Engineer: The target is an N-acetyltransferase from Adlercreutzia, possibly a single domain of it: MTVTLEKLGGDTRNSFIEKLKESFDAFVEENPGTPEGPVISRGEIEASLNRPGTEAYWALRDGQRVGGIVLIIDAERARGDIELLFVVNGLKGKSVGADIVAAAEGRYPSVKTWELYTPYVETRNIHFYVNKCGYKIVEFFNPKHPLVMLESEGGDGSSSGELFFRFEKKMDENEVTS

The starting minibinder is: NFYKRYSDEQWDKMNDFMNRIMANGGFDLEELFSEAAPYLTEEEKEKVKDYDIPILFELLMKKL

A model of the two together, with the target as the first chain:
Amino acid sequence: MTVTLEKLGGDTRNSFIEKLKESFDAFVEENPGTPEGPVISRGEIEASLNRPGTEAYWALRDGQRVGGIVLIIDAERARGDIELLFVVNGLKGKSVGADIVAAAEGRYPSVKTWELYTPYVETRNIHFYVNKCGYKIVEFFNPKHPLVMLESEGGDGSSSGELFFRFEKKMDENEVTS
Amino acid sequence: NFYKRYSDEQWDKMNDFMNRIMANGGFDLEELFSEAAPYLTEEEKEKVKDYDIPILFELLMKKL
């Protein structure tokens, strides 16, 4: 199952934002009793899309939009950040999400380290990135080691009270060794 | 507020635990649960057997 990436254009920007929000909203509606994760607003999505170094993509399979991914690329440091990832509602297979991440990693072969952040309570995201995508947990943010929230992410530059893991994947590692 | 239910000492112990297992370039879920296992009873291990991270954290905050 091959996923390809189509760079987000201005003509589909609103559709992209709507699909991303629908994906997050549908998860909350389908999982009553789950602790509320961060509700993502349109403004938060727009802030992510407007950050310097952002590269946003539709994910396509067989000519169909199956999801999307928002990356922040720092070519000078050979680092990439997965800022947002979504799969279109009704296509909730874990292989689609992992294929999108793999396509993004393959799109930027000069990136030597990929990273991302997720709240520690989002167990499904943690299993997804660790078990399906090959990421490792490298940092834990908490009241004694806080994550500073940027204004473009809805914060005011102060530390967040939220608990986060930071994940890394080093692309120079040989995946064929045992 | 979740993090306010725990003392500074409990957070310090949790951070010491996490920093220790991260020292070799990070950890995966198998490593996390393997390093946590000595602190847990057999009943508690059963509660977290499907890698339930929030339950594991609640147990570690009390038992580290």

Analyst: Every structure and binding effect here is a model's presumably reasonable guess, not a measurement.

Engineer: What does Y51→G do in the binder's loop?

Analyst: Predicted binding is improved, so this becomes the baseline. The tyrosine lay against target H127, and glycine keeps just the backbone hydrogen bond to it. Binder I53 gains a backbone hydrogen bond to target T123, suggesting that removing the ring lets this segment settle closer.

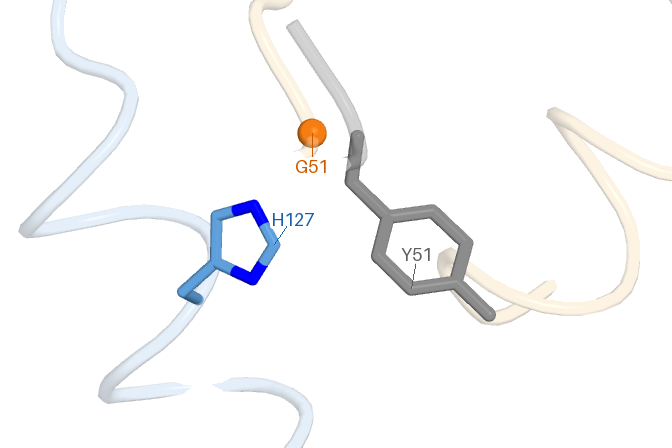
Y51→G beside target H127, with the old side chain gray, the new one orange and target residues blue. Each close-up shows one of several predicted models, with close polar atoms joined by dashes; a bond that most other predictions lack is treated as absent in the text.

Engineer: And G26→A, in another loop?

Analyst: It ranks lower, so glycine stays. G26 only grazes the target strand at K136, I137 and V138, whereas alanine presses against K136. Binder W11 also loses touch with target F140. The loop may need glycine's flexibility or small size.

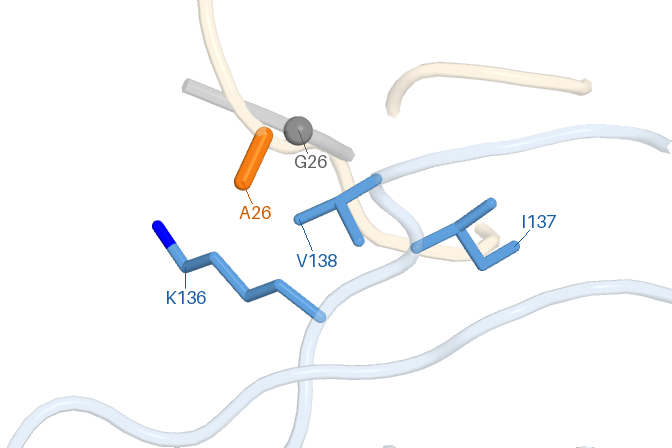
G26→A near target K136, I137 and V138.

Engineer: What about Q10→D in the first helix?

Analyst: Predicted binding is essentially unchanged, and the baseline stands. Neither side chain makes lasting contact with the target, which probably explains why the added charge matters little.

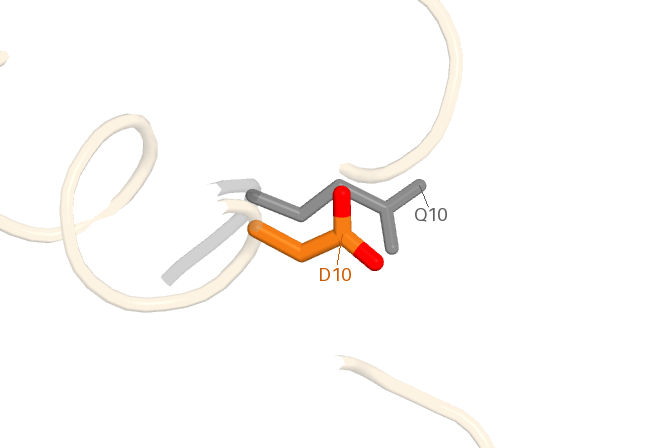
Q10→D, with no target residue close enough to show.

Engineer: How does L29→I/F57→Y fare, in the second and fourth helices?

Analyst: Predicted affinity falls sharply, so neither is kept. Residue 29 still meets target I126, H127 and V130, and residue 57 still meets Y120, F140 and L163. However, binder I53 loses its contact with target Y120 and its hydrogen bond to T123. Either the altered branching or the added hydroxyl might disturb the fit.

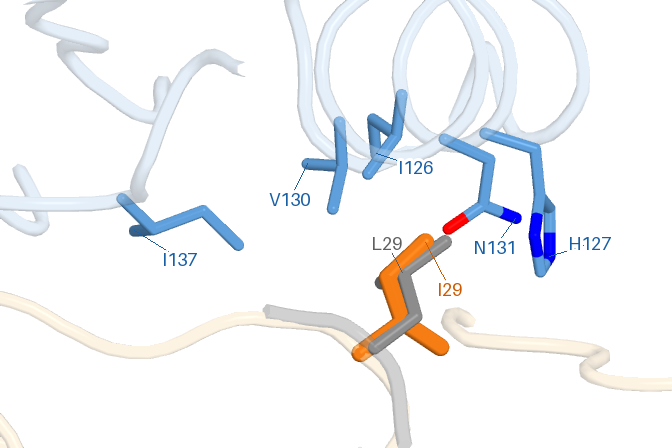
L29→I beside target I126, H127 and V130.

Engineer: What happens with M18→V/G51→Y?

Analyst: This is a much poorer predicted binder and is dropped. In the first helix, methionine reached target F140 and F165, while the shorter valine reaches only F140. Tyrosine returns against target H127, but the backbone hydrogen bonds to H127 and T123 disappear. Both replacements could contribute.

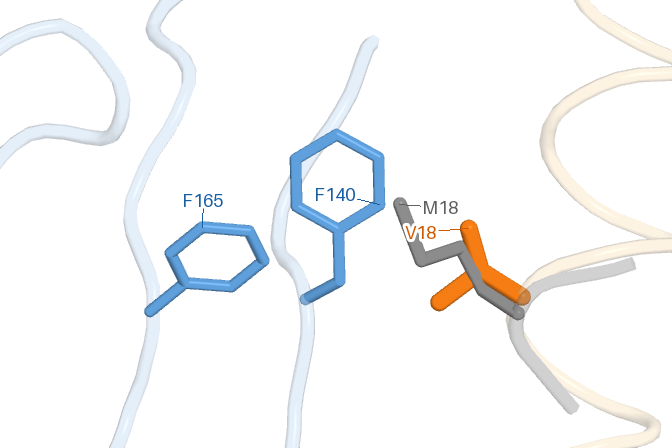
M18→V beside target F140 and F165.

Engineer: And F2→V/Y3→S, near the binder's N-terminus?

Analyst: The pair ranks higher and joins the baseline. Valine keeps phenylalanine's contact with target L163 but gives up Y120, and serine touches P143 as tyrosine did. Large rings seem unnecessary here, though the contacts don't explain the gain.

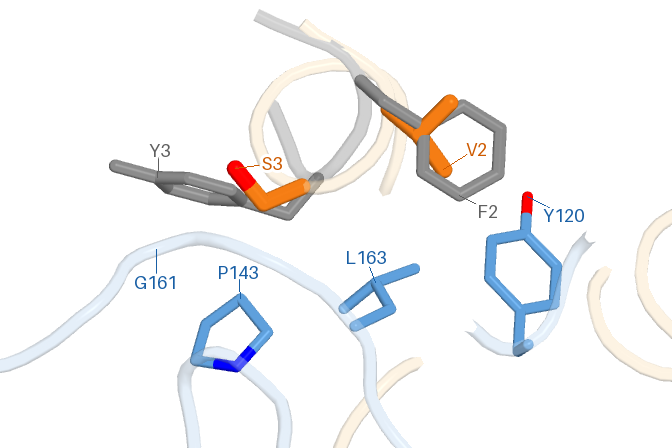
F2→V/Y3→S near target Y120, P143 and L163.

Engineer: What does G26→N do?

Analyst: It is predicted to weaken binding greatly, so G26 remains. Asparagine leans on target K136 and V138, which glycine hardly reached, and binder W11 loses contact with target K144. As with alanine, a side chain here seems to shift the fit, this time at greater cost.

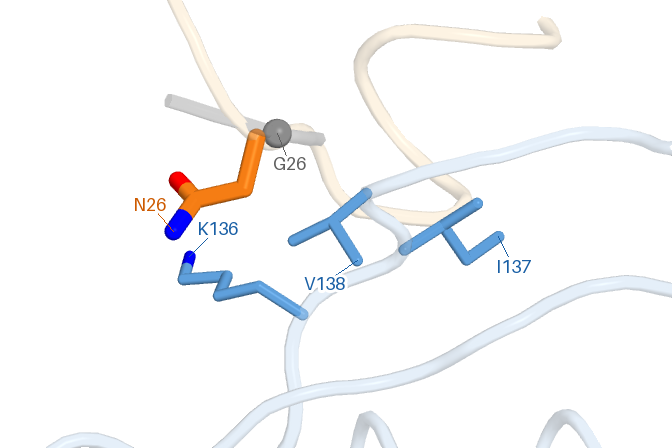
G26→N near target K136, I137 and V138.

Engineer: And next door, F27→L?

Analyst: Predicted affinity rises, and leucine is carried forward. The backbone-to-backbone hydrogen bond with target I137 survives, although the ring's contact with it goes. Binder M22 now reaches I137, and M14 reaches target F140. A smaller hydrophobic group may let these neighbours fit better.

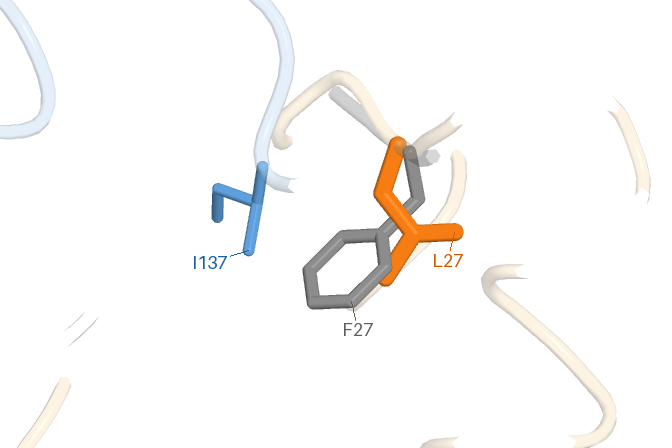
F27→L beside target I137.

Engineer: How does L27→N compare?

Analyst: It ranks far lower, so leucine stays. Asparagine touches target K136 and hydrogen-bonds to the backbone of I137, but the backbone-to-backbone pairing is lost. A polar side chain appears to be a poor substitute for that link.

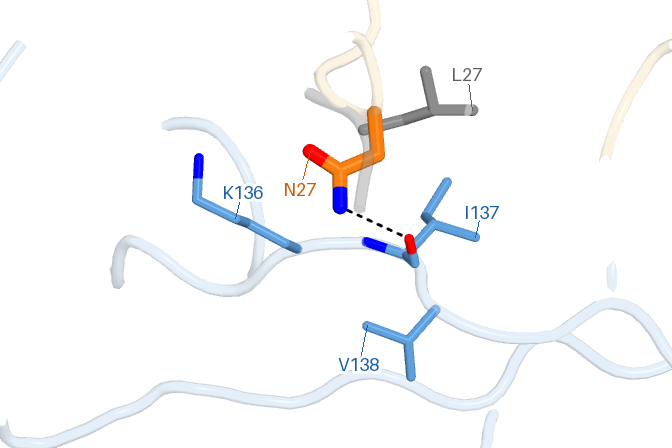
L27→N near target K136, I137 and V138.

Engineer: What comes of L29→Y/G51→N?

Analyst: Predicted binding is greatly reduced, and the baseline holds. Leucine nestled against target I126, H127 and V130, while tyrosine merely brushes V130. Asparagine hydrogen-bonds to H127 in place of glycine's backbone, and binder I53 loses its bond to target T123. Poorer hydrophobic packing is plausible, but the replacements can't be separated.

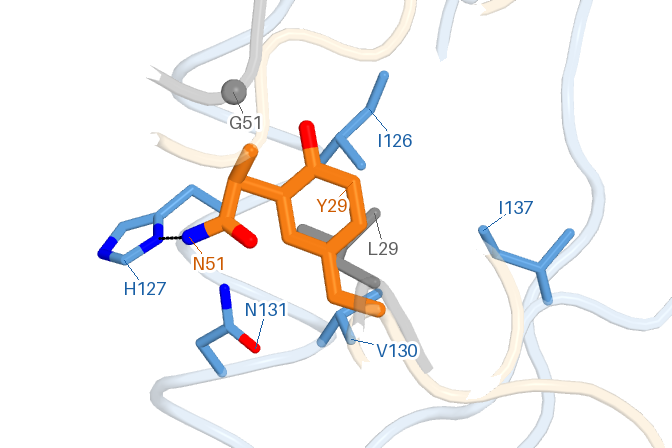
L29→Y/G51→N near target I126, H127 and V130.

Engineer: And L29→R alone?

Analyst: Predicted affinity drops steeply, so it is discarded. Arginine only skims target V130 and N131, abandoning I126 and H127, and the hydrogen bond from binder I53 to target T123 goes too. A long, charged side chain seems ill suited to this largely hydrophobic patch.

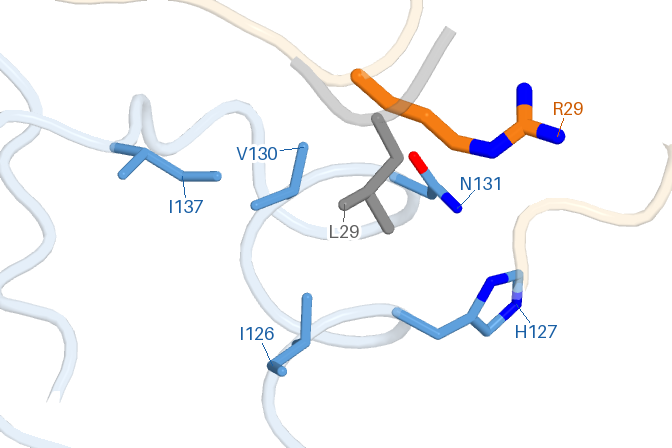
L29→R near target I126, H127, V130 and N131.

Engineer: What about L29→Y/G51→E?

Analyst: That ranks far below the baseline, which stands. Glutamate forms hydrogen bonds to target H127 and N131, but tyrosine again scarcely reaches V130, and the backbone bonds to H127 and T123 are gone. The new polar contacts apparently cannot offset those losses.

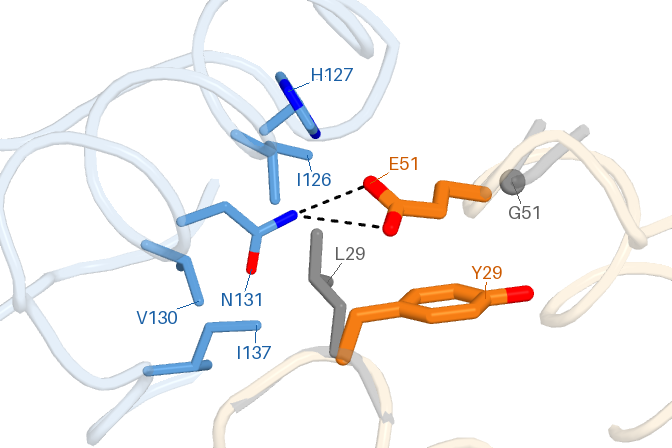
L29→Y/G51→E near target H127, V130 and N131.

Engineer: How does N15→E/L29→Y turn out?

Analyst: It is a poorer predicted binder, by less than the other L29→Y trials, and is set aside. In the first helix, glutamate keeps asparagine's hydrogen bond to target N142, adds one to H145 and touches K144. Tyrosine holds I126 and H127 but loses V130. The backbone bonds to H127 and T123 vanish even with G51 present, which casts suspicion on tyrosine, though glutamate's own effect is unknown.

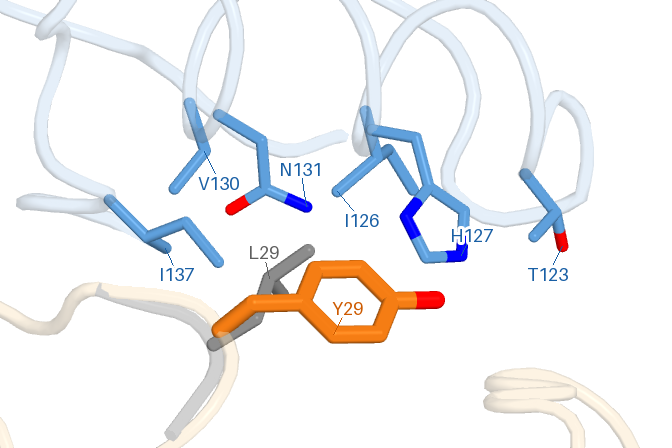
L29→Y near target I126, H127 and V130.

Engineer: What does L27→M/D52→S/F57→I do?

Analyst: Together they are predicted to strengthen binding, and they enter the baseline. Methionine preserves the backbone pairing with target I137 and adds side-chain contact with it. Loop residue 52 only grazes target T123, before and after. Isoleucine keeps target Y120 but gives up F140 and F165. Methionine's flexible, nonpolar reach may help, but no single replacement can take the credit.

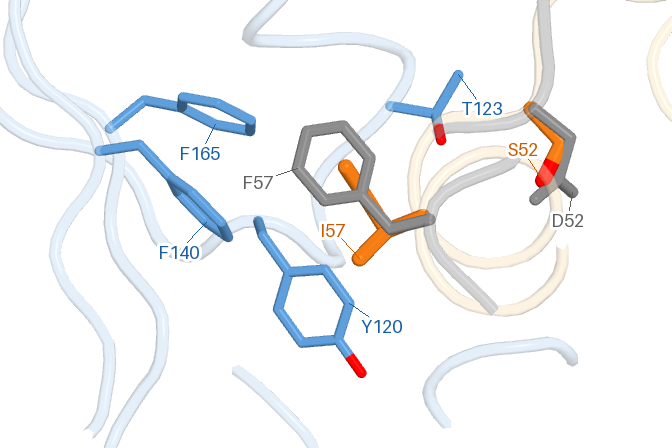
D52→S/F57→I near target Y120, T123, F140 and F165.

Engineer: And W11→Y/G51→F?

Analyst: Predicted binding is reduced, so neither is adopted. In the first helix, tryptophan spans target F140, N142, P143, K144 and L163, while the smaller tyrosine misses F140 and L163. Phenylalanine rests against target H127 with the backbone bond intact, but binder L29 loses target I126. Either replacement could be responsible.

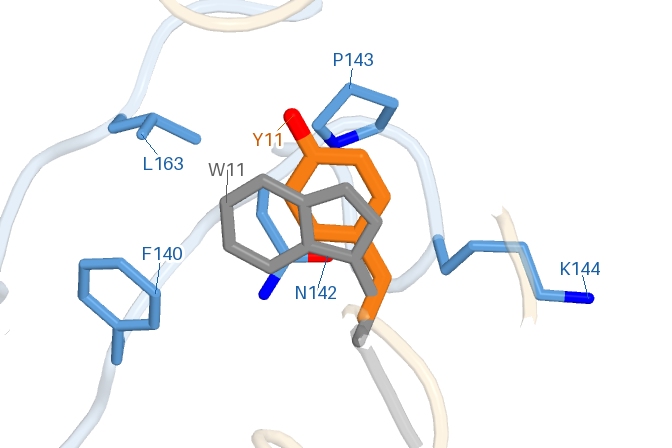
W11→Y beside target F140, N142, P143, K144 and L163.

Engineer: What about M14→A, in the same helix?

Analyst: It ranks about level, so M14 stays. Methionine lies against target F140, whereas alanine hardly reaches it. That contact seems dispensable, perhaps because binder W11 and M18 also cover the ring.

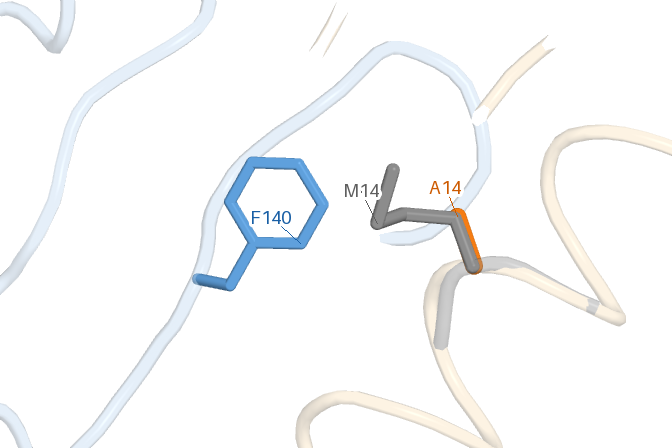
M14→A beside target F140.

Engineer: Which design is best overall?

Analyst: The one carrying F2→V/Y3→S/F27→M/Y51→G/D52→S/F57→I. It ranks far above the start, and its interface is predicted with confidence: NVSKRYSDEQWDKMNDFMNRIMANGGMDLEELFSEAAPYLTEEEKEKVKDGSIPILIELLMKKL

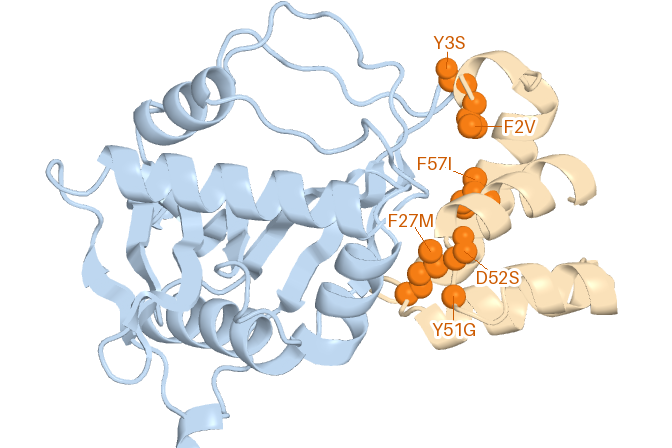
The final complex, with the target pale blue, the binder pale orange and side chains that differ from the start as orange spheres.

Engineer: So what does this target want from a binder?

Analyst: The predictions favor hydrophobic cover on its strands and helix, held in place by backbone hydrogen bonds. Around target F140, the preferred design has a broad aromatic at binder position 11 and long methionines at 18 and 22. Binder D12 forms a salt bridge with target K144, and N15 hydrogen-bonds to N142. Position 27 does best with methionine or leucine, its backbone paired with target I137.

Along the target helix, the predictions favor binder L29 against I126, H127 and V130, with G51 and I53 making backbone bonds to H127 and T123. Isoleucine at 57 suffices against target Y120, smaller residues suit 2 and 3, and positions 10 and 14 appear tolerant.

They argue against replacing glycine at 26, putting a polar side chain at 27, or placing charge or a ring at 29. Side chains at 51 also look unfavorable, though most of that evidence comes from paired replacements. Avoid gaining side-chain contacts at the expense of the backbone hydrogen bonds.